The binder covers a mostly helical surface of orotate phosphoribosyltransferase from Streptococcus pyogenes serotype M3, where the target's N-terminus lies beside helices from near its C-terminus. It is a 63-residue minibinder that lays its β-strands across this patch. All structures and binding effects described here come from a prediction model, and none has been measured at the bench.

Target sequence: MTLASQIATQLLDIKAVYLKPEDPFTWASGIKSPIYTDNRVTLSYPKTRDLIENGFVETIRAHFPEVEVIAGTATAGIPHGAIIADKMTLPFAYIRSKPKDHGAGNQIEGRVLKGQKMVIIEDLISTGGSVLDAAAAASREGADVLGVVAIFTYELPKASQNFKEAGIKLITLSNYTELIAVAKLQGYITNDGLHLLKKFKEDQVNWQQ

Starting binder: LEYDLYEFESDNYYMIMLFFKDGDDEYALIFRVIEDDGDYTFYIELYKNGIELAYYKLFIEKR

Modelled complex:
């Protein structure tokens, strides 16, 4: 079993992720979705959390060996970033969603030196807008952002487009494809459920047709 | 032998899942191809009734 499959299995087992293709959720946007995700739940499960944090460390060492600082995105990325920085014996900072006050250079908490090579940690990638805003803020304050590492991505086409346009490398520990594959393998969903879940990936608007 | 086949494709990621039955036993064969900077990693996994029977990883570097 791959790391991505192991993480997907844990997300389903601890109910950080729910799949209901036949009785979908309604997201805040109004979109009918067969998936609901709250990866903050992983923080409460030490075995699942350890798998995730070790997965982050392995991934960062493989893809960003030159990293000099770990940055967490507020708020869900902060705990993971702190744990990863501790495991790697690296400096840690975190990036606020909004500037603190009217002053310039006020989205980073902690100390980041000009040109310091940064990896940004996020728990979930939907469109990538929030983490790409954080990356832009870090760059404006002098960091050299190497890339973003996250637990999970929905694999939305918009996210792929946004990261490409921003020129920011994204790596995720797991993804929607691995999740629905594991869900079928482990008996969480039927064949009909799998077909609906595949349609959602292809077209988030018309997937129920 | 009857089987169900599912195919998934993303940017640098390709997966096939093959499900088949033999009597009361349900089998799953999963193939993955992951591309990273011209290097390819292939995974082959076999499951019987949700239990992993085999796991193979093959790395092929570009040139």
């Amino acid at each position: 079993m791959t790391l991505a499959s192991q993480i997907a299995t844990q997300l389903l087992d601890i109910k950080a992720v729910y799949l209901k293709p036949e009785d979908p959720f309604t997201w805040a946007s109004g979109i009918k979705s067969p998936i609901y995700t709250d990866n903050r739940v992983t923080l409460s499960y030490p075995k699942t959390r350890d798998l995730i944090e070790n997965g982050f460390v392995e991934t960062i060492r493989a893809h960003f060996p030159e990293v000099e600082v770990i940055a967490g995105t507020a708020t869900a990325g902060i705990p993971h970033g702190a744990i990863i920085a501790d495991k790697m014996t690296l400096p840690f900072a975190y990036i606020r969603s909004k500037p603190k006050d009217h002053g310039a250079g006020n989205q980073i908490e902690g100390r980041v030196l000009k040109g310091q090579k940064m990896v940004i940690i996020e728990d979930l990638i939907s469109t990538g807008g929030s983490v790409l805003d954080a990356a832009a803020a870090a760059s404006r304050e002098g960091a050299d952002v190497l890339g973003v590492v996250a637990i999970f991505t929905y694999e939305l086409p918009k996210a792929s487009q946004n990261f490409k346009e921003a020129g920011i490398k994204l790596i995720t520990l797991s993804n929607y494809t691995e999740l629905i594959a594991v869900a079928k393998l482990q008996g969480y969903i039927t064949n009909d459920g799998l077909h609906l879940l595949k349609k959602f990936k292809e077209d988030q608007v018309n997937w129920q047709q | 032998l009857e089987y169900d086949l599912y195919e998934f494709e993303s940017d640098n990621y390709y997966m096939i899942m093959l499900f088949f039955k033999d009597g009361d036993d349900e089998y799953a064969l999963i193939f993955r191809v992951i591309e990273d900077d011209g290097d390819y990693t292939f995974y082959i996994e076999l499951y019987k009734n949700g239990i992993e029977l085999a796991y193979y990883k093959l790395f092929i570097e570009k040139r």

At the outset, binder Phe8 rests against target Thr177, Ile180 and Lys198, binder Met15 and Met17 cover target Ala181, and binder Arg32 forms a salt bridge with target Glu178. Each mutant is built from, and compared with, the parent sequence, meaning the best binder so far. Mutations are always in the binder.

The first mutant, Ser10→Asn, Met17→Phe, Glu45→Leu and Glu52→Tyr, is far less likely to bind, by the model. In the parent, Ser10 hydrogen-bonds to target Glu155 and Lys201, Met17 touches target Ala181, and both glutamates hydrogen-bond to the backbone of target Met1. The mutant cannot be placed reliably, so its contacts offer no explanation.

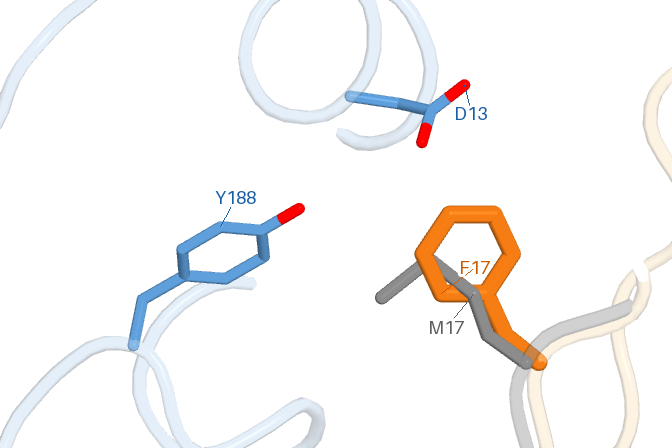
Met17→Phe near target Asp13 and Tyr188, with the old binder overlaid on the new pose, the old side chain gray, the new one orange and target residues blue. Here and below, any dashes link polar atoms that lie close in one sampled model; the text follows the consensus of the predictions, so the two can differ.

Combining Asp4→Ile, Phe8→Gly, Arg32→His and Glu45→Leu is predicted to impair binding severely. Again the pose is uncertain. The mutations remove side chains that hydrogen-bond to target Asn191 and Met1, along with the Phe8 ring and the salt-bridging arginine, and any of these losses could matter.

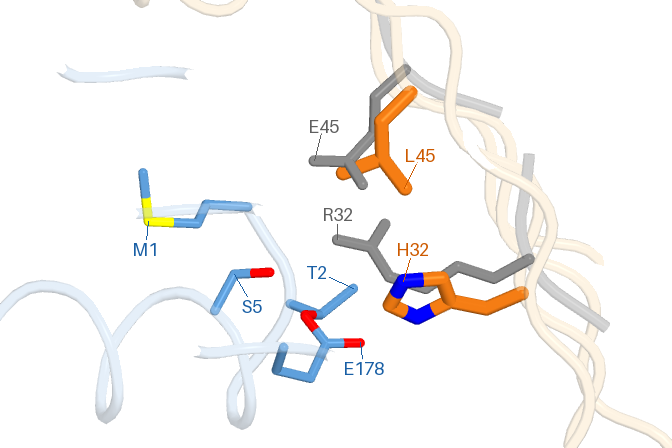
Arg32→His and Glu45→Leu beside target Met1, Thr2, Ser5 and Glu178.

With Asp4→Glu, Tyr13→Glu, Met17→Ile and Glu61→Val, the design is predicted to bind more weakly. Tyr13, on the binder's second strand, hydrogen-bonds to target Glu178, whereas glutamate puts a like charge beside it, a plausible source of repulsion. Binder Met15 also loses its packing. Positions 4 and 17 keep their partners, and position 61 has no steady one.

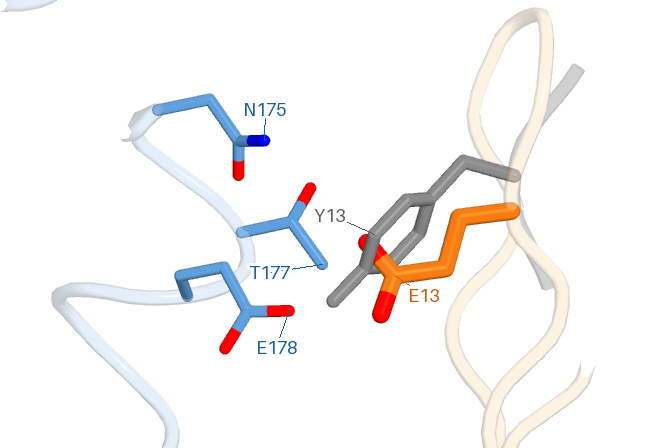
Tyr13→Glu with target Asn175, Thr177 and Glu178.

The set Tyr6→Phe, Tyr13→Leu, Ala28→Gly and Ile60→Val is predicted to improve binding, and becomes the parent sequence. On the first strand, Phe6 trades a hydrogen bond to target Asn191 for packing against it, while staying on target Leu194 and His195. Leu13 keeps target Thr177 but lets go of Glu178, and neither Gly28 nor Val60 makes lasting contact. Nonpolar side chains may suit positions 6 and 13, though no mutation is tested alone.

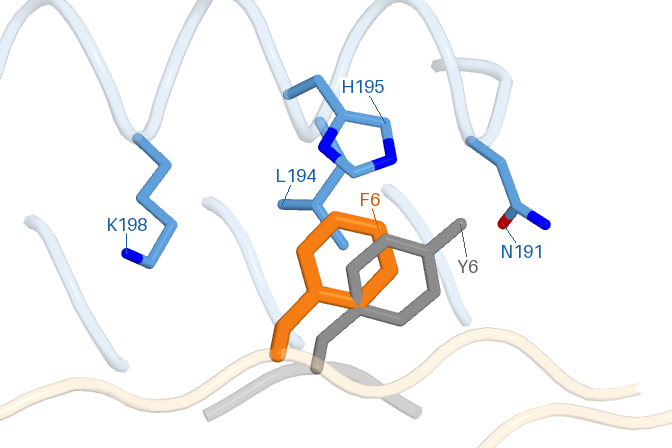
Tyr6→Phe among target Asn191, Leu194, His195 and Lys198.

Pairing Met17→Ile with Asp36→Glu is predicted to impair binding. Ile17 still meets target Ala181, and Glu36 gains a hydrogen bond to target His63, but binder Met15 slips off Ala181. Both mutants carrying Ile17 so far fare worse, hinting that its β-branched shape fits poorly, although both carry other mutations.

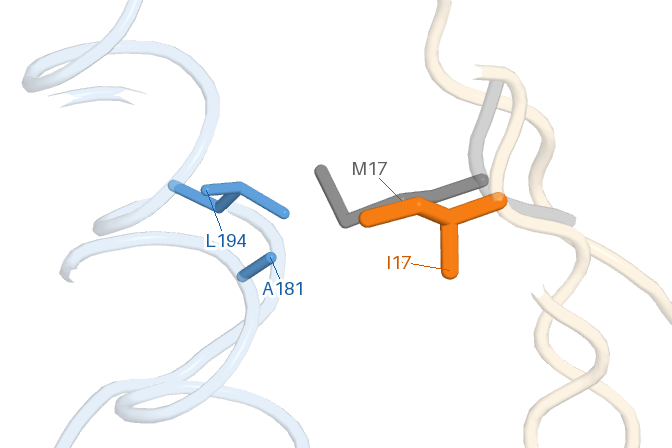
Met17→Ile next to target Ala181 and Leu194.

Tyr55→Arg alone leaves predicted binding about the same, and is not kept. On the fifth strand, packing against target Met1 gives way to a hydrogen bond with its backbone and contact with target Thr2, apparently an even trade. Binder Met15 loses Ala181 here too, so that loss is a doubtful explanation for the previous result.

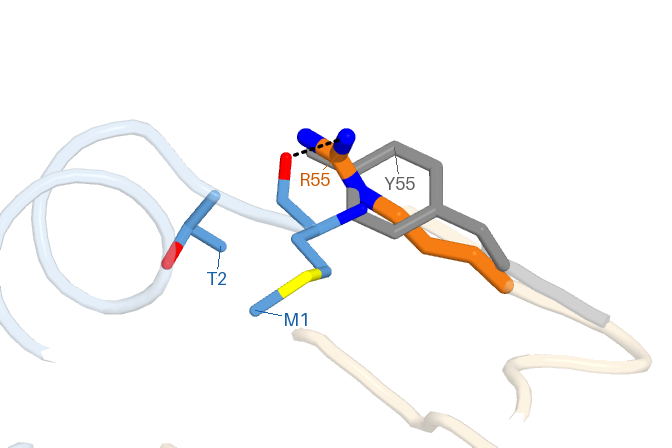
Tyr55→Arg at target Met1 and Thr2.

The mutant with Phe6→Tyr and Arg32→Lys is less likely to bind, according to the model. Tyr6 hydrogen-bonds to the backbone of target Asn191. Lys32, on the third strand, retains the hydrogen bond to target Ser5 and the salt bridge to Glu178, but lacks arginine's packing against Thr2 and Glu178. Arginine's broad, flat end may offer more than charge, though the restored hydroxyl could also be responsible.

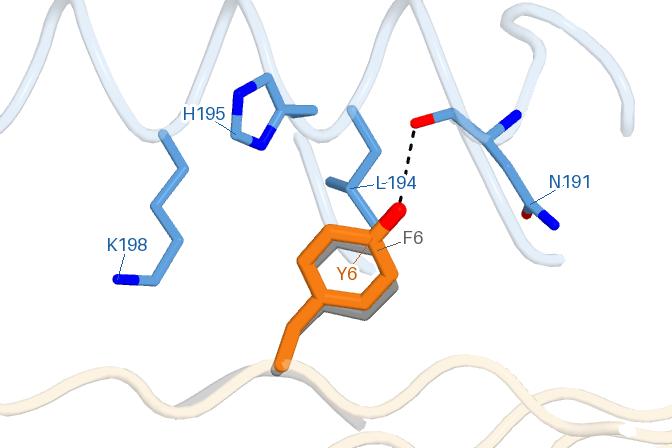
Phe6→Tyr with target Asn191, Leu194, His195 and Lys198.

Together, Glu7→Tyr, Ser10→Trp, Asp36→Tyr and Asp37→Gly are predicted to weaken binding. Trp10 lies against target Thr153, Glu155 and Asn175, and Tyr36 against target His63, while Tyr7 only grazes the surface. Meanwhile, the binder's loops lose the Ser10 hydrogen bonds, the bond from Asp11 to target Ser160, and the salt bridge from Asp37 to target Lys169. Added aromatic bulk seems a poor substitute for these polar links.

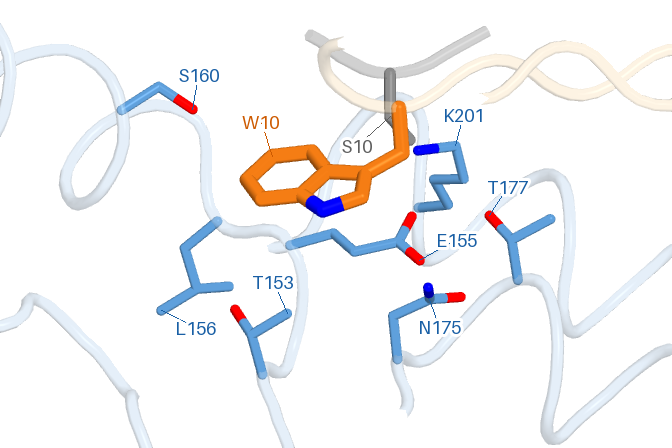
Ser10→Trp amid target Thr153, Glu155, Ser160, Asn175 and Lys201.

With Met17→Leu and Leu58→Lys, the design is predicted to bind more tightly, and both mutations enter the parent sequence. Leu17 covers target Ala181 as methionine does, Lys58 has no stable partner, and binder Tyr47 gains contact with target Met1. Leucine branches farther from the backbone than isoleucine and may fit better over the small alanine, but the contacts do not settle which mutation helps.

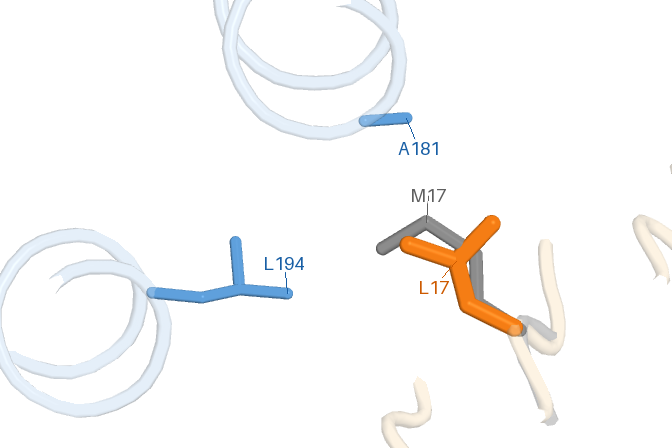
Met17→Leu beside target Ala181 and Leu194.

Lys21→Asp with Tyr55→Arg is predicted to impair binding. This time Arg55 only brushes target Met1, and binder Tyr47 and Glu52 also lose their packing there. Position 21 has no steady contact either way. A looser hold on the target's N-terminus may be the cause, but since Tyr55→Arg is neutral in the earlier parent, the charge reversal may contribute.

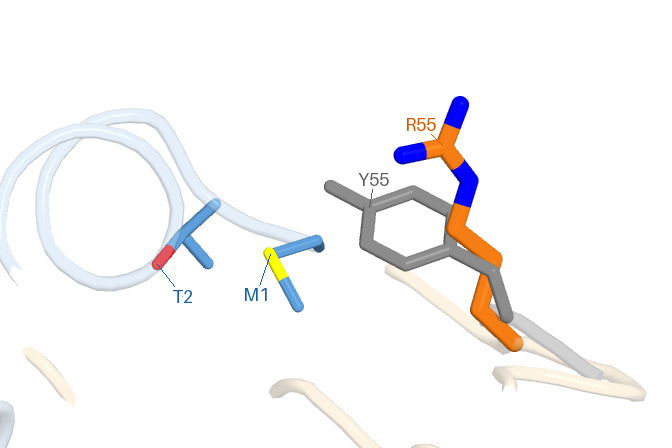
Tyr55→Arg near target Met1 and Thr2.

Asp4→Glu on its own is predicted to improve binding slightly, and is carried forward. Both side chains touch target Asn191, but the hydrogen bond moves from Asn191 to His195. Glutamate's extra methylene probably supplies the reach. Its earlier appearance in a losing mutant shows how grouped mutations can conceal a small benefit.

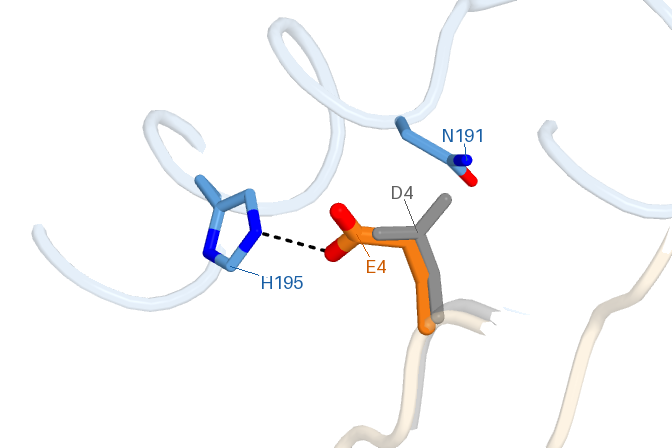
Asp4→Glu with target Asn191 and His195.

Gly50→Ile makes the design far less likely to bind, by the model. The loop glycine skims target Leu185 and Gln186, whereas isoleucine presses against Gln186. Elsewhere, hydrogen bonds to target His195, Lys201 and Met1 disappear. Such scattered losses suggest that the added bulk shifts the binder, or that the loop needs glycine's backbone freedom.

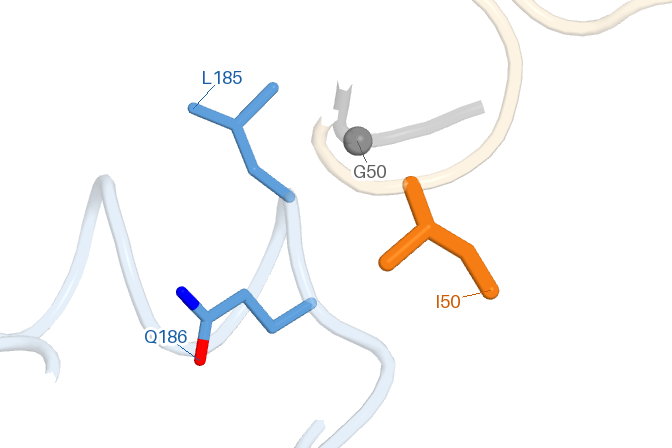
Gly50→Ile beside target Leu185 and Gln186.

The Met15→Arg mutant is predicted to bind much more weakly. Methionine, on the second strand, covers target Thr177, Glu178 and Ala181. Arginine adds a salt bridge to Glu178 and a hydrogen bond to the Thr177 backbone, but leaves Ala181, while binder Ser10 loses its hydrogen bonds and Leu13 its packing. A long, charged group probably disrupts this closely packed region more than its new bonds can repay.

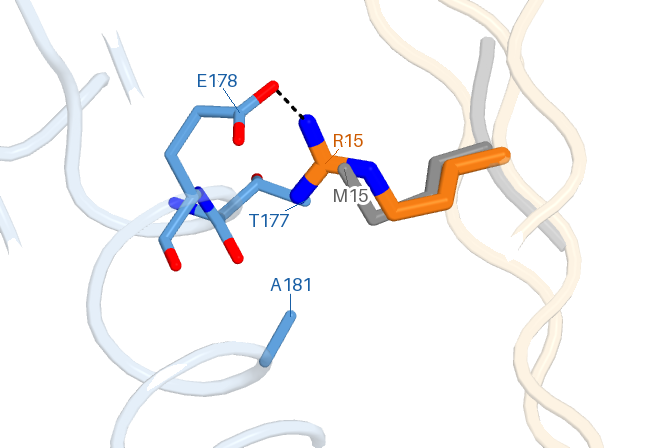
Met15→Arg with target Thr177, Glu178 and Ala181.

Introducing Glu4→Asp, Glu9→Tyr, Leu53→Ile and Tyr55→Arg is predicted to impair binding. Asp4 hydrogen-bonds to target Asn191 instead of His195, Arg55 scarcely reaches target Met1, and binder Glu52 stops packing there. Tyr9 makes a backbone hydrogen bond to target Lys201, and Ile53 has no regular contact. The changes at positions 4 and 55 are plausible causes, though neither is isolated here.

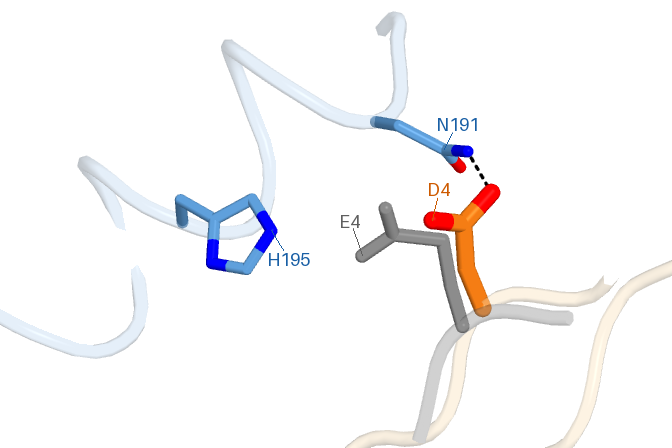
Glu4→Asp near target Asn191 and His195.

The best design overall carries Asp4→Glu, Tyr6→Phe, Tyr13→Leu, Met17→Leu, Ala28→Gly, Leu58→Lys and Ile60→Val. By the model, it is far more likely to bind than the starting binder, and its interface is predicted with confidence.

Final binder: LEYELFEFESDNLYMILLFFKDGDDEYGLIFRVIEDDGDYTFYIELYKNGIELAYYKKFVEKR

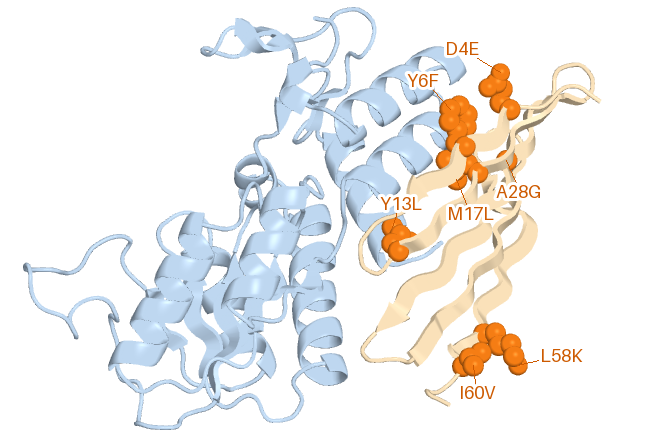
The final complex, with the target pale blue, the binder pale orange and side chains that differ from the start as orange spheres.

Against this target, the predictions favor a nonpolar strand face: binder Phe6 on target Leu194 and His195, Phe8 on target Thr177 and Ile180, and Leu13, Met15 and Leu17 across target Thr177 and Ala181. Around it, they favor polar side chains of suitable length, with binder Glu4 reaching target His195, a small Ser10 bonding to target Glu155 and Lys201, and Arg32 pairing with target Glu178. Binder Tyr47, Glu52 and Tyr55 hold target Met1. The clearest things to avoid, each shown by a single mutation, are arginine at binder position 15 and a bulky isoleucine in place of Gly50. Grouped mutations argue more tentatively against an acid at position 13, isoleucine at 17, and trading the loops' polar contacts for aromatic bulk.